Target, a bacterial NIPSNAP family containing protein: MFLELRQYTTNPGQRDNWVQFMEETIIPFQVSKGMVIVGSFRGERERPDATQDENQYVWIRRFESESERERLYKAVYQSDEWVNNIAPRIPAMLDRDKIVVTRIEPTAASVIH

Starting antibody Fv: VH: QVQLVQSGAEVKKPGSSVKVSCKASGGNSSIYLVSWVRQAPGQGLEWMGWISTDENWLNYAQKFQGRVIITADESSNTAYMELNSLKSEDTAVYYCAKHEPNYSRYRYTISSRGMAIWGQGTMVTVSS VL: DIVLTQTPLSLPVSLGDQASISCRSSQSLVKSKGDTKLHWYLQKPGQSPKLLIYKVSNRASGVPDRFSGSGSGTDFTLKISRVEAEDLGVYFCSQESLNEPGTFGAGTKLELK

Folding the sequences together gives this model.
Amino acid sequence: MFLELRQYTTNPGQRDNWVQFMEETIIPFQVSKGMVIVGSFRGERERPDATQDENQYVWIRRFESESERERLYKAVYQSDEWVNNIAPRIPAMLDRDKIVVTRIEPTAASVIH
Amino acid sequence: QVQLVQSGAEVKKPGSSVKVSCKASGGNSSIYLVSWVRQAPGQGLEWMGWISTDENWLNYAQKFQGRVIITADESSNTAYMELNSLKSEDTAVYYCAKHEPNYSRYRYTISSRGMAIWGQGTMVTVSS
Amino acid sequence: DIVLTQTPLSLPVSLGDQASISCRSSQSLVKSKGDTKLHWYLQKPGQSPKLLIYKVSNRASGVPDRFSGSGSGTDFTLKISRVEAEDLGVYFCSQESLNEPGTFGAGTKLELK
């Protein structure tokens, strides 16, 4: 069992659109195929340091094994819905050059598992 | 030690199609991010498109949009490029190239460190 | 489309000379605060291209330290401190992105005088 910590940078001005797309389209679709989403987060909306629009989005998926990951990846990413309807909308909202994926495992104290 | 082996040379008539295969073997042979690049005789390199097989992201150069189909089969570590409605100016060597992800021990980015591993090339000749 | 303009198109040298090849981009390659994905390749006659330099200045594995890359924004340079016979061939700069198609420069032929 391992988690994928996925860190995204949205295009300027697109964070709210990306969060909406994740919540209304991507996450429901991936869950319908058997994906387990254990967290979905955006950068803090109002920070004391007066930094403008935060383009940060973070989400976490769980997999029981590498073979389960491969199976679920095929079921999601090779689907007609992903290829024809979801994937083409991504470049307008997300800077794909800045995606960072980190493989992690929970510790004993973690409530996310 | 990863190697990319492409299908053999082809001679085609104008208006037909060609499908070139690119099989990865050895080392880390997964084909997570593969580009197709062509080179007409005596000319430079031309990027046709790429596929991220992990998440099935595609991008085609505008010149080839509508004529090129890039696919991959992760189970066989093979990528494919199909070019339709062939013309004489499509005569070229067609390369596949595997990108190297930005990697650390505990993370990677999908963004690459360039095309580190190239296939041997497939000559496609289009003549009447 | 991002156009990469290489100069010169032909660079005659004697062995042991210093060589310098320019690549100019029609747009800045620093999009939203990220790595600049400007790479250099060498193609020898009858061979597939070989990666020399990735992300402006990083030498690929096995590339001698006589090769160096530099630049930022729109202007990039490949230098060879002492040309050897094995360095002869055509040099291409390229830019890549997961958000739009990559492109190549037209190439610079490094050849003996």

The site spanned a helical region including R69, Y73, Y77 and Q78, the strand residues R6 and R61, and a loop from D95 to I99 that led into the strand V100 to R103. Numbering is sequential along each chain; binder residues are marked heavy or light, and unmarked residues are the target's. All structures and binding effects were computed rather than measured.

At the start, heavy CDR-H2 faced the helical region and R6, heavy CDR-H3 paired its backbone with V101 and R103, and light CDR-L3 met D95 to D97. Each round edited the parent sequence, meaning the best design so far.

## Round 1: heavy S111D

Under heavy S111D, the predicted interaction was essentially unaffected. This CDR-H3 serine had only grazed D97, and the aspartate found no lasting partner. Neighbouring heavy I110 lost its packing on I99, at little apparent cost. The edit was not kept.

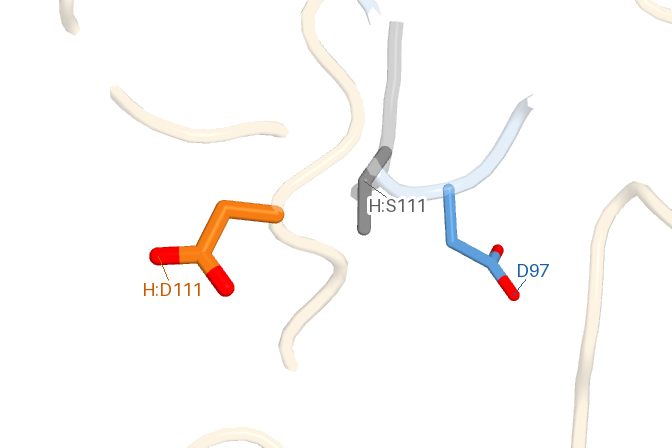
Heavy S111D beside D97, with the old side chain gray, the new one orange and the target's residues blue. Throughout, dashed lines are the polar contacts of just the one model drawn; some don't hold up in repeat predictions, and the text doesn't count them.

## Round 2: heavy W57I/Y108V

Heavy W57I/Y108V weakened predicted binding. Heavy W57 in CDR-H2 had rested on R96 and I99, while heavy Y108 in CDR-H3 had packed against V101 and paired with its backbone. The variant could not be placed reliably, leaving its contacts unknown. Shrinking both aromatics may have removed too much packing surface, but neither edit was isolated. The parent sequence stood.

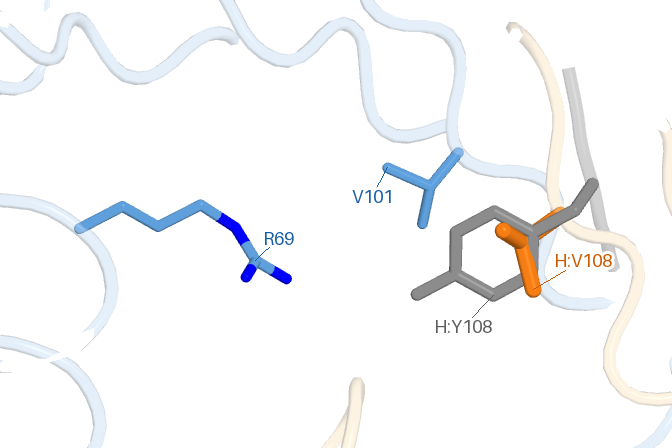
Heavy Y108V with R69 and V101.

## Round 3: heavy N56E

With heavy N56E, the modelled hold on the target tightened greatly. The CDR-H2 asparagine had packed against Y77 and hydrogen-bonded to its backbone. Glutamate still packed and hydrogen-bonded with Y77, and added a salt bridge to R6.

Heavy E55 gave up R6 and Y77 to engage Q78, heavy D54 lost its bridge to R69, and heavy L58 gained a backbone hydrogen bond to R96. An acid at heavy 56 was probably better placed to serve R6, freeing its neighbour for Q78. The edit entered the parent sequence.

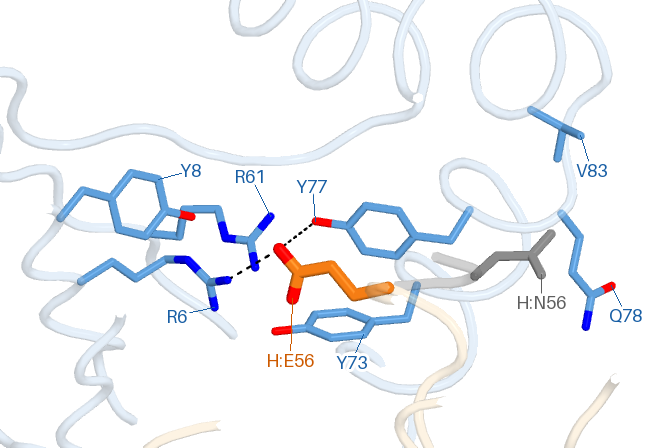
Heavy N56E among R6, Y8, R61, Y73, Y77, Q78 and V83.

## Round 4: heavy I31D/light N99I

Placed in the parent sequence, heavy I31D/light N99I seemed inconsequential for predicted binding. Heavy 31 in CDR-H1 had no steady contact in either form. Light N99 in CDR-L3 had hydrogen-bonded to D95, D97 and the R96 backbone, whereas isoleucine merely brushed P91. Light K33 gained a backbone hydrogen bond to K98, and heavy L58 lost its own to R96. The asparagine's bonds thus looked dispensable or replaceable. Neither edit was kept.

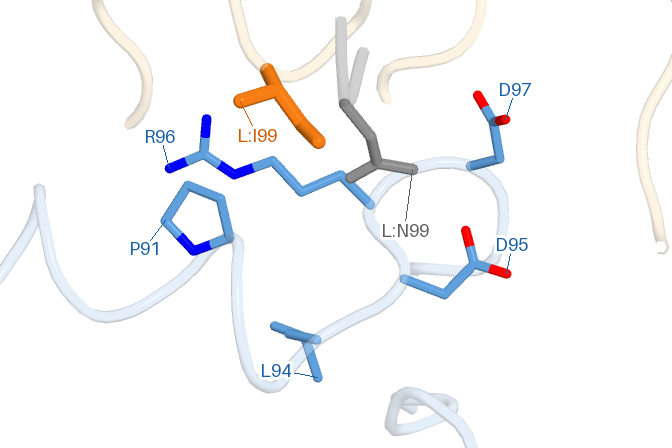
Light N99I with P91, L94, D95, R96 and D97.

## Round 5: heavy I110Y/light K33N

Once heavy I110Y/light K33N was introduced, the computed interaction strengthened greatly. The CDR-H3 tyrosine preserved isoleucine's packing on R96 and I99 and added a backbone hydrogen bond to R96. Light 33 in CDR-L1 went from no steady contact to skimming D95, D97 and K98. Heavy S111 settled against D97, although heavy L58 and light L98 lost backbone bonds to R96.

An aromatic ring offers a broad face to both arginine and aliphatic side chains, making tyrosine the likelier contributor, though the pair was not separated. Both edits were carried forward.

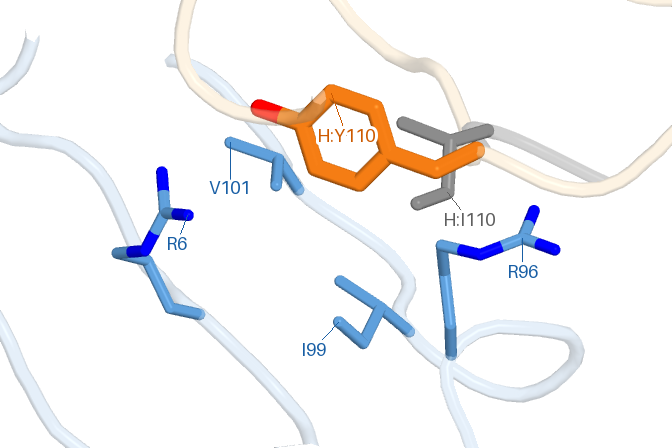
Heavy I110Y with R6, R96, I99 and V101.

## Round 6: heavy R105K/Y110V

Given heavy R105K/Y110V, the binder was predicted to bind worse. Lysine at heavy 105 in CDR-H3 reproduced the arginine's salt bridge to E66 and its closeness to the like-charged R103. Valine at heavy 110 still reached I99 but lost the packing and hydrogen bond with R96, while heavy S111 came off D97. The contacts pointed to the small valine as the probable cause. Both edits were dropped.

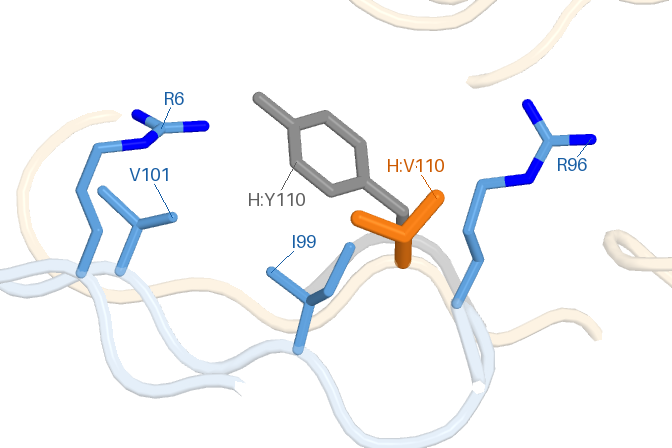
Heavy Y110V with R6, R96, I99 and V101.

## Round 7: heavy E56N/heavy W57I/light S32D

Under heavy E56N/heavy W57I/light S32D, interaction was predicted to be strongly disfavoured. Heavy E56 had held R6 and Y77, heavy W57 had lain against I90, R96 and I99, and light S32 in CDR-L1 had lacked a stable partner. No dependable arrangement emerged for the variant. Removing the charge facing R6 was a plausible cause, entangled here with the other edits. The parent sequence was retained.

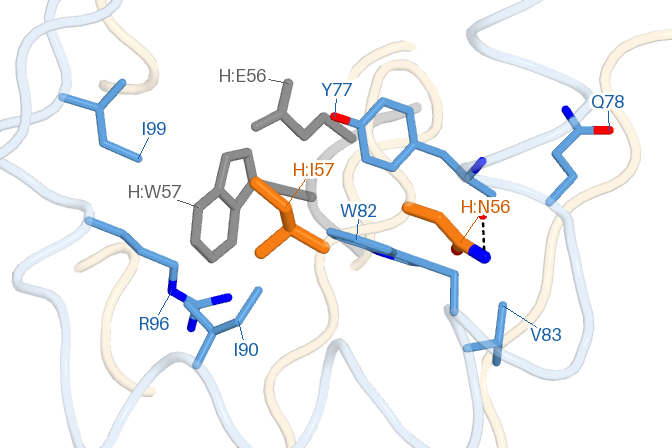
Heavy E56N/W57I with Y77, Q78, W82, V83, I90, R96 and I99.

## Round 8: heavy W50D/Y110E

Heavy W50D/Y110E sharply weakened modelled binding. Heavy W50 in CDR-H2 and heavy Y110 had both pressed against R96. With acids in their place, the complex was too uncertain to assign contacts. Although acids might seem natural partners for arginine, this part of the site apparently preferred broad packing surfaces, perhaps because burying charges costs them their hydration. Neither edit was kept.

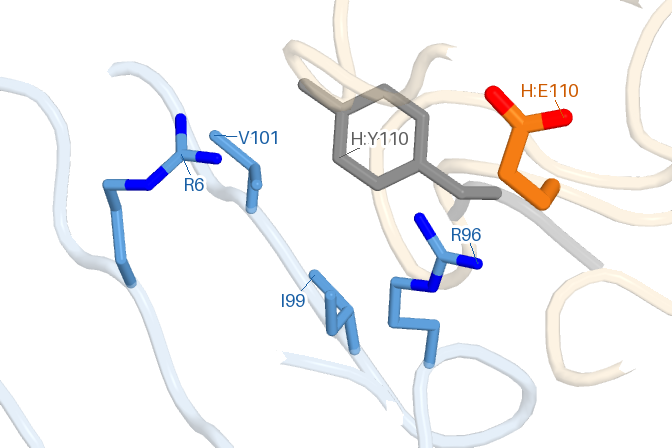
Heavy Y110E with R6, R96, I99 and V101.

## Round 9: heavy Y110H/light K37Q

With heavy Y110H/light K37Q, the predicted hold loosened greatly. Histidine put a smaller, more polar ring where tyrosine had covered R96 and I99, and glutamine removed the CDR-L1 charge that had paired with D97. Either loss could have mattered, and the modelled placement was too doubtful to distinguish them. The parent sequence stood.

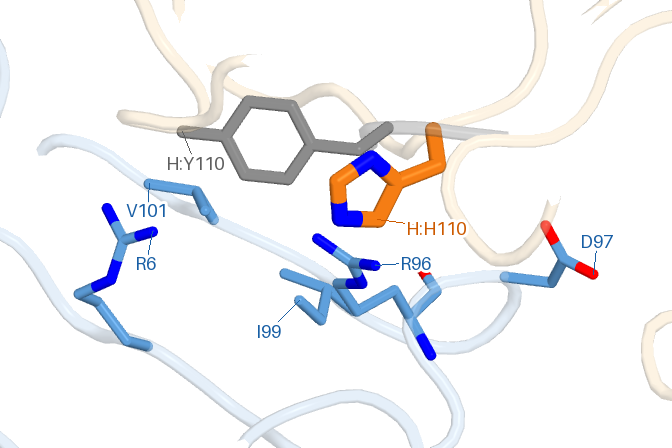
Heavy Y110H with R6, R96, D97, I99 and V101.

## Round 10: light K31H

In the parent sequence, light K31H seemed to matter little for computed binding. The CDR-L1 lysine had formed a salt bridge with D97, while histidine made only glancing contact with D95. That bridge may have been redundant, since light K37 also paired with D97. The edit was not adopted.

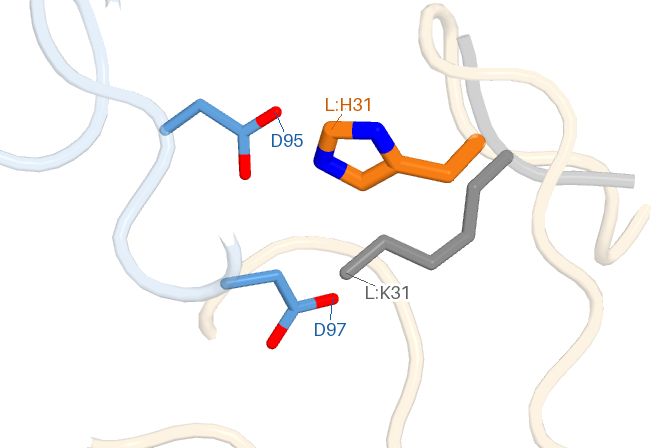
Light K31H with D95 and D97.

## Round 11: heavy E56N

Once heavy E56N was introduced alone, the predicted interaction weakened greatly. Asparagine stayed against Y77 and bonded to its backbone, but the bridge from this position to R6 vanished and the binder shifted. Heavy E55 left Q78 and returned to R6 and Y77, while heavy W50 came off R96.

This mirrored round 3 and suggested that the acid's position mattered, since a bridge from heavy E55 did not make up the loss. Heavy E56 stayed.

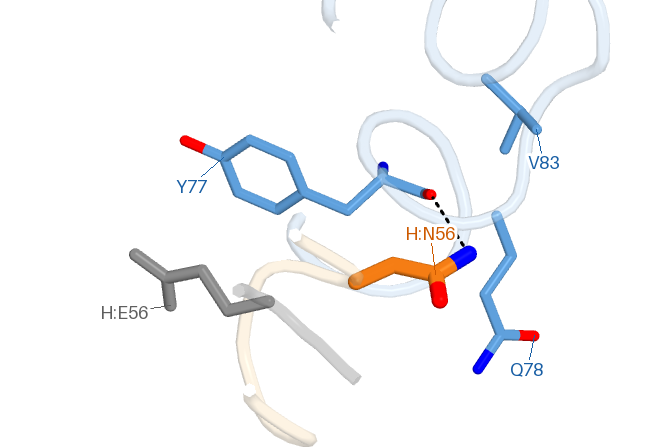
Heavy E56N with Y77, Q78 and V83, the old binder laid onto the new pose.

## Round 12: heavy Y106F/S111R

Given heavy Y106F/S111R, the binder was expected to bind far worse. Phenylalanine at heavy 106 in CDR-H3 kept the backbone pairing with R103 but lost the packing against it. Arginine at heavy 111 formed no bridge to D97 and forfeited the serine's contact there. Heavy W50 packing and the heavy Y110 hydrogen bond, both to R96, also disappeared. The long arginine may have disturbed the loop's seating, though its effect was not isolated. Both edits were dropped.

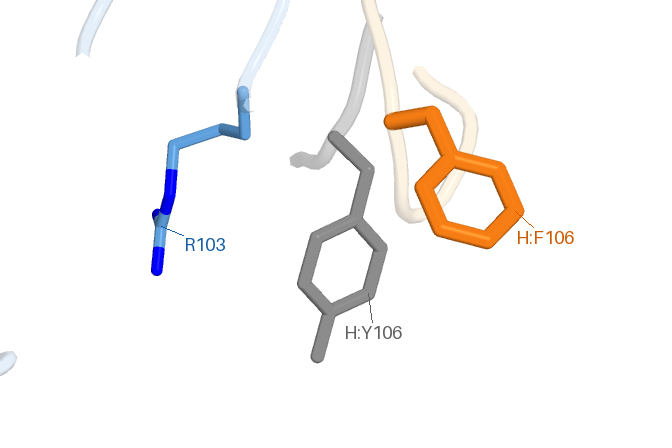
Heavy Y106F beside R103.

## Round 13: heavy R105Y/S111K

Under heavy R105Y/S111K, the modelled interaction was strongly disfavoured. Tyrosine traded the E66 salt bridge for packing and a hydrogen bond with R103, removing a like-charge pairing. Lysine at heavy 111 scarcely reached D97. As in round 12, R96 lost the heavy W50 packing and heavy Y110 hydrogen bond, again casting suspicion on a long basic residue at heavy 111, although losing E66 could also have contributed. The parent sequence was retained.

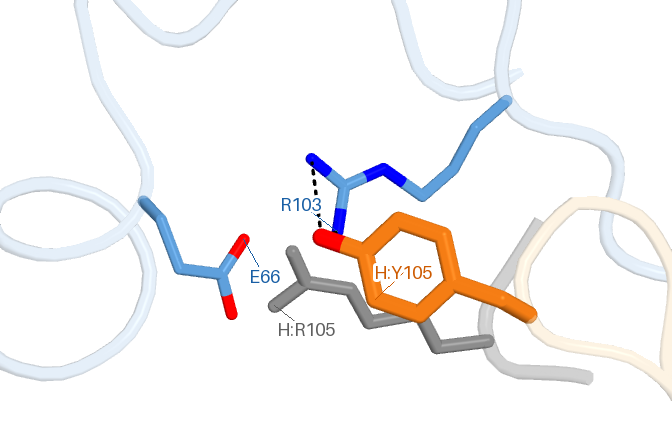
Heavy R105Y with E66 and R103.

## Round 14: heavy Y110D

Heavy Y110D severely weakened predicted binding. Where tyrosine had engaged R96 and I99, aspartate held nothing consistently. The binder moved, separating heavy W50 from R96 and heavy R105 from E66, and new light-chain contacts with D95 to D97 did not compensate. This single edit supported the inference that heavy 110 needed a large packing surface more than a charge opposite to R96. It was not kept.

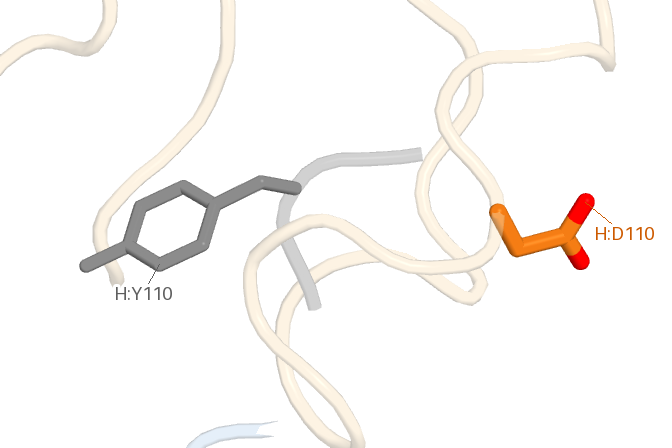
Heavy Y110D, the old binder laid onto the new pose, with no target residue near enough to draw.

## Round 15: heavy W57I/Y106L/T109S

With heavy W57I/Y106L/T109S, the computed hold tightened. Heavy I57 kept R96 but gave up I90 and I99. Heavy L106 preserved both packing and backbone pairing with R103, and heavy S109 in CDR-H3 kept threonine's hydrogen bond to the I99 backbone.

Elsewhere, heavy E56 gained a salt bridge to R61, while light K37 came near the like-charged R96. Smaller side chains may have let the glutamate settle between R6 and R61, but no edit could be credited alone. Heavy W57I, also present in rounds 2 and 7, was evidently acceptable in this combination. All three edits were carried forward.

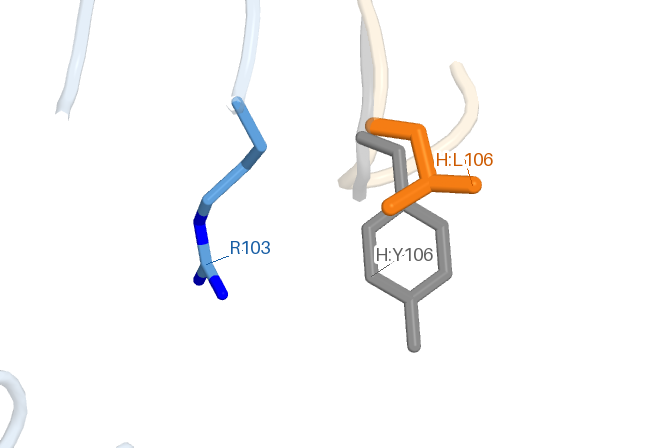
Heavy Y106L beside R103.

## The resulting design

Best design overall: VH: QVQLVQSGAEVKKPGSSVKVSCKASGGNSSIYLVSWVRQAPGQGLEWMGWISTDEEILNYAQKFQGRVIITADESSNTAYMELNSLKSEDTAVYYCAKHEPNYSRLRYSYSSRGMAIWGQGTMVTVSS VL: DIVLTQTPLSLPVSLGDQASISCRSSQSLVKSNGDTKLHWYLQKPGQSPKLLIYKVSNRASGVPDRFSGSGSGTDFTLKISRVEAEDLGVYFCSQESLNEPGTFGAGTKLELK

It carried heavy N56E/W57I/Y106L/T109S/I110Y and light K33N. Its interface was modelled with confidence, and it was predicted to bind far better than the start.

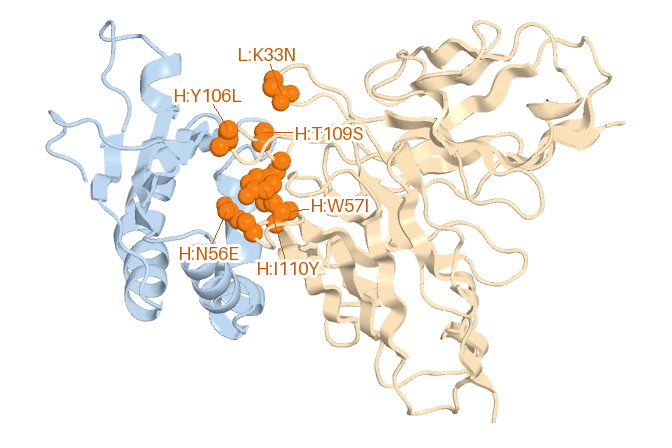
The whole final complex, target pale blue and binder pale orange, with side chains that differ from the start as orange spheres.

## What the predictions favoured

The clearest preferences were glutamate at heavy 56, reaching R6, R61 and Y77, and tyrosine at heavy 110, covering R96 and I99, with heavy W50 also against R96. Heavy 106 and 108 paired with the target strand through their backbones, and leucine sufficed at heavy 106. The favoured design also had a small hydroxyl side chain at heavy 109, serine at heavy 111, and positive charges at heavy 105 and light 37 facing E66 and D97, though that evidence came mostly from combined edits. Light 31 and light 99 tolerated losing their polar contacts.

The predictions argued against asparagine at heavy 56 and small or acidic residues at heavy 110. Less certainly, they also disfavoured histidine at heavy 110, an acid at heavy 50 and long basic residues at heavy 111. The target's arginines appeared to want different partners: a precisely placed acid for R6 and R61, and aromatic packing for R96.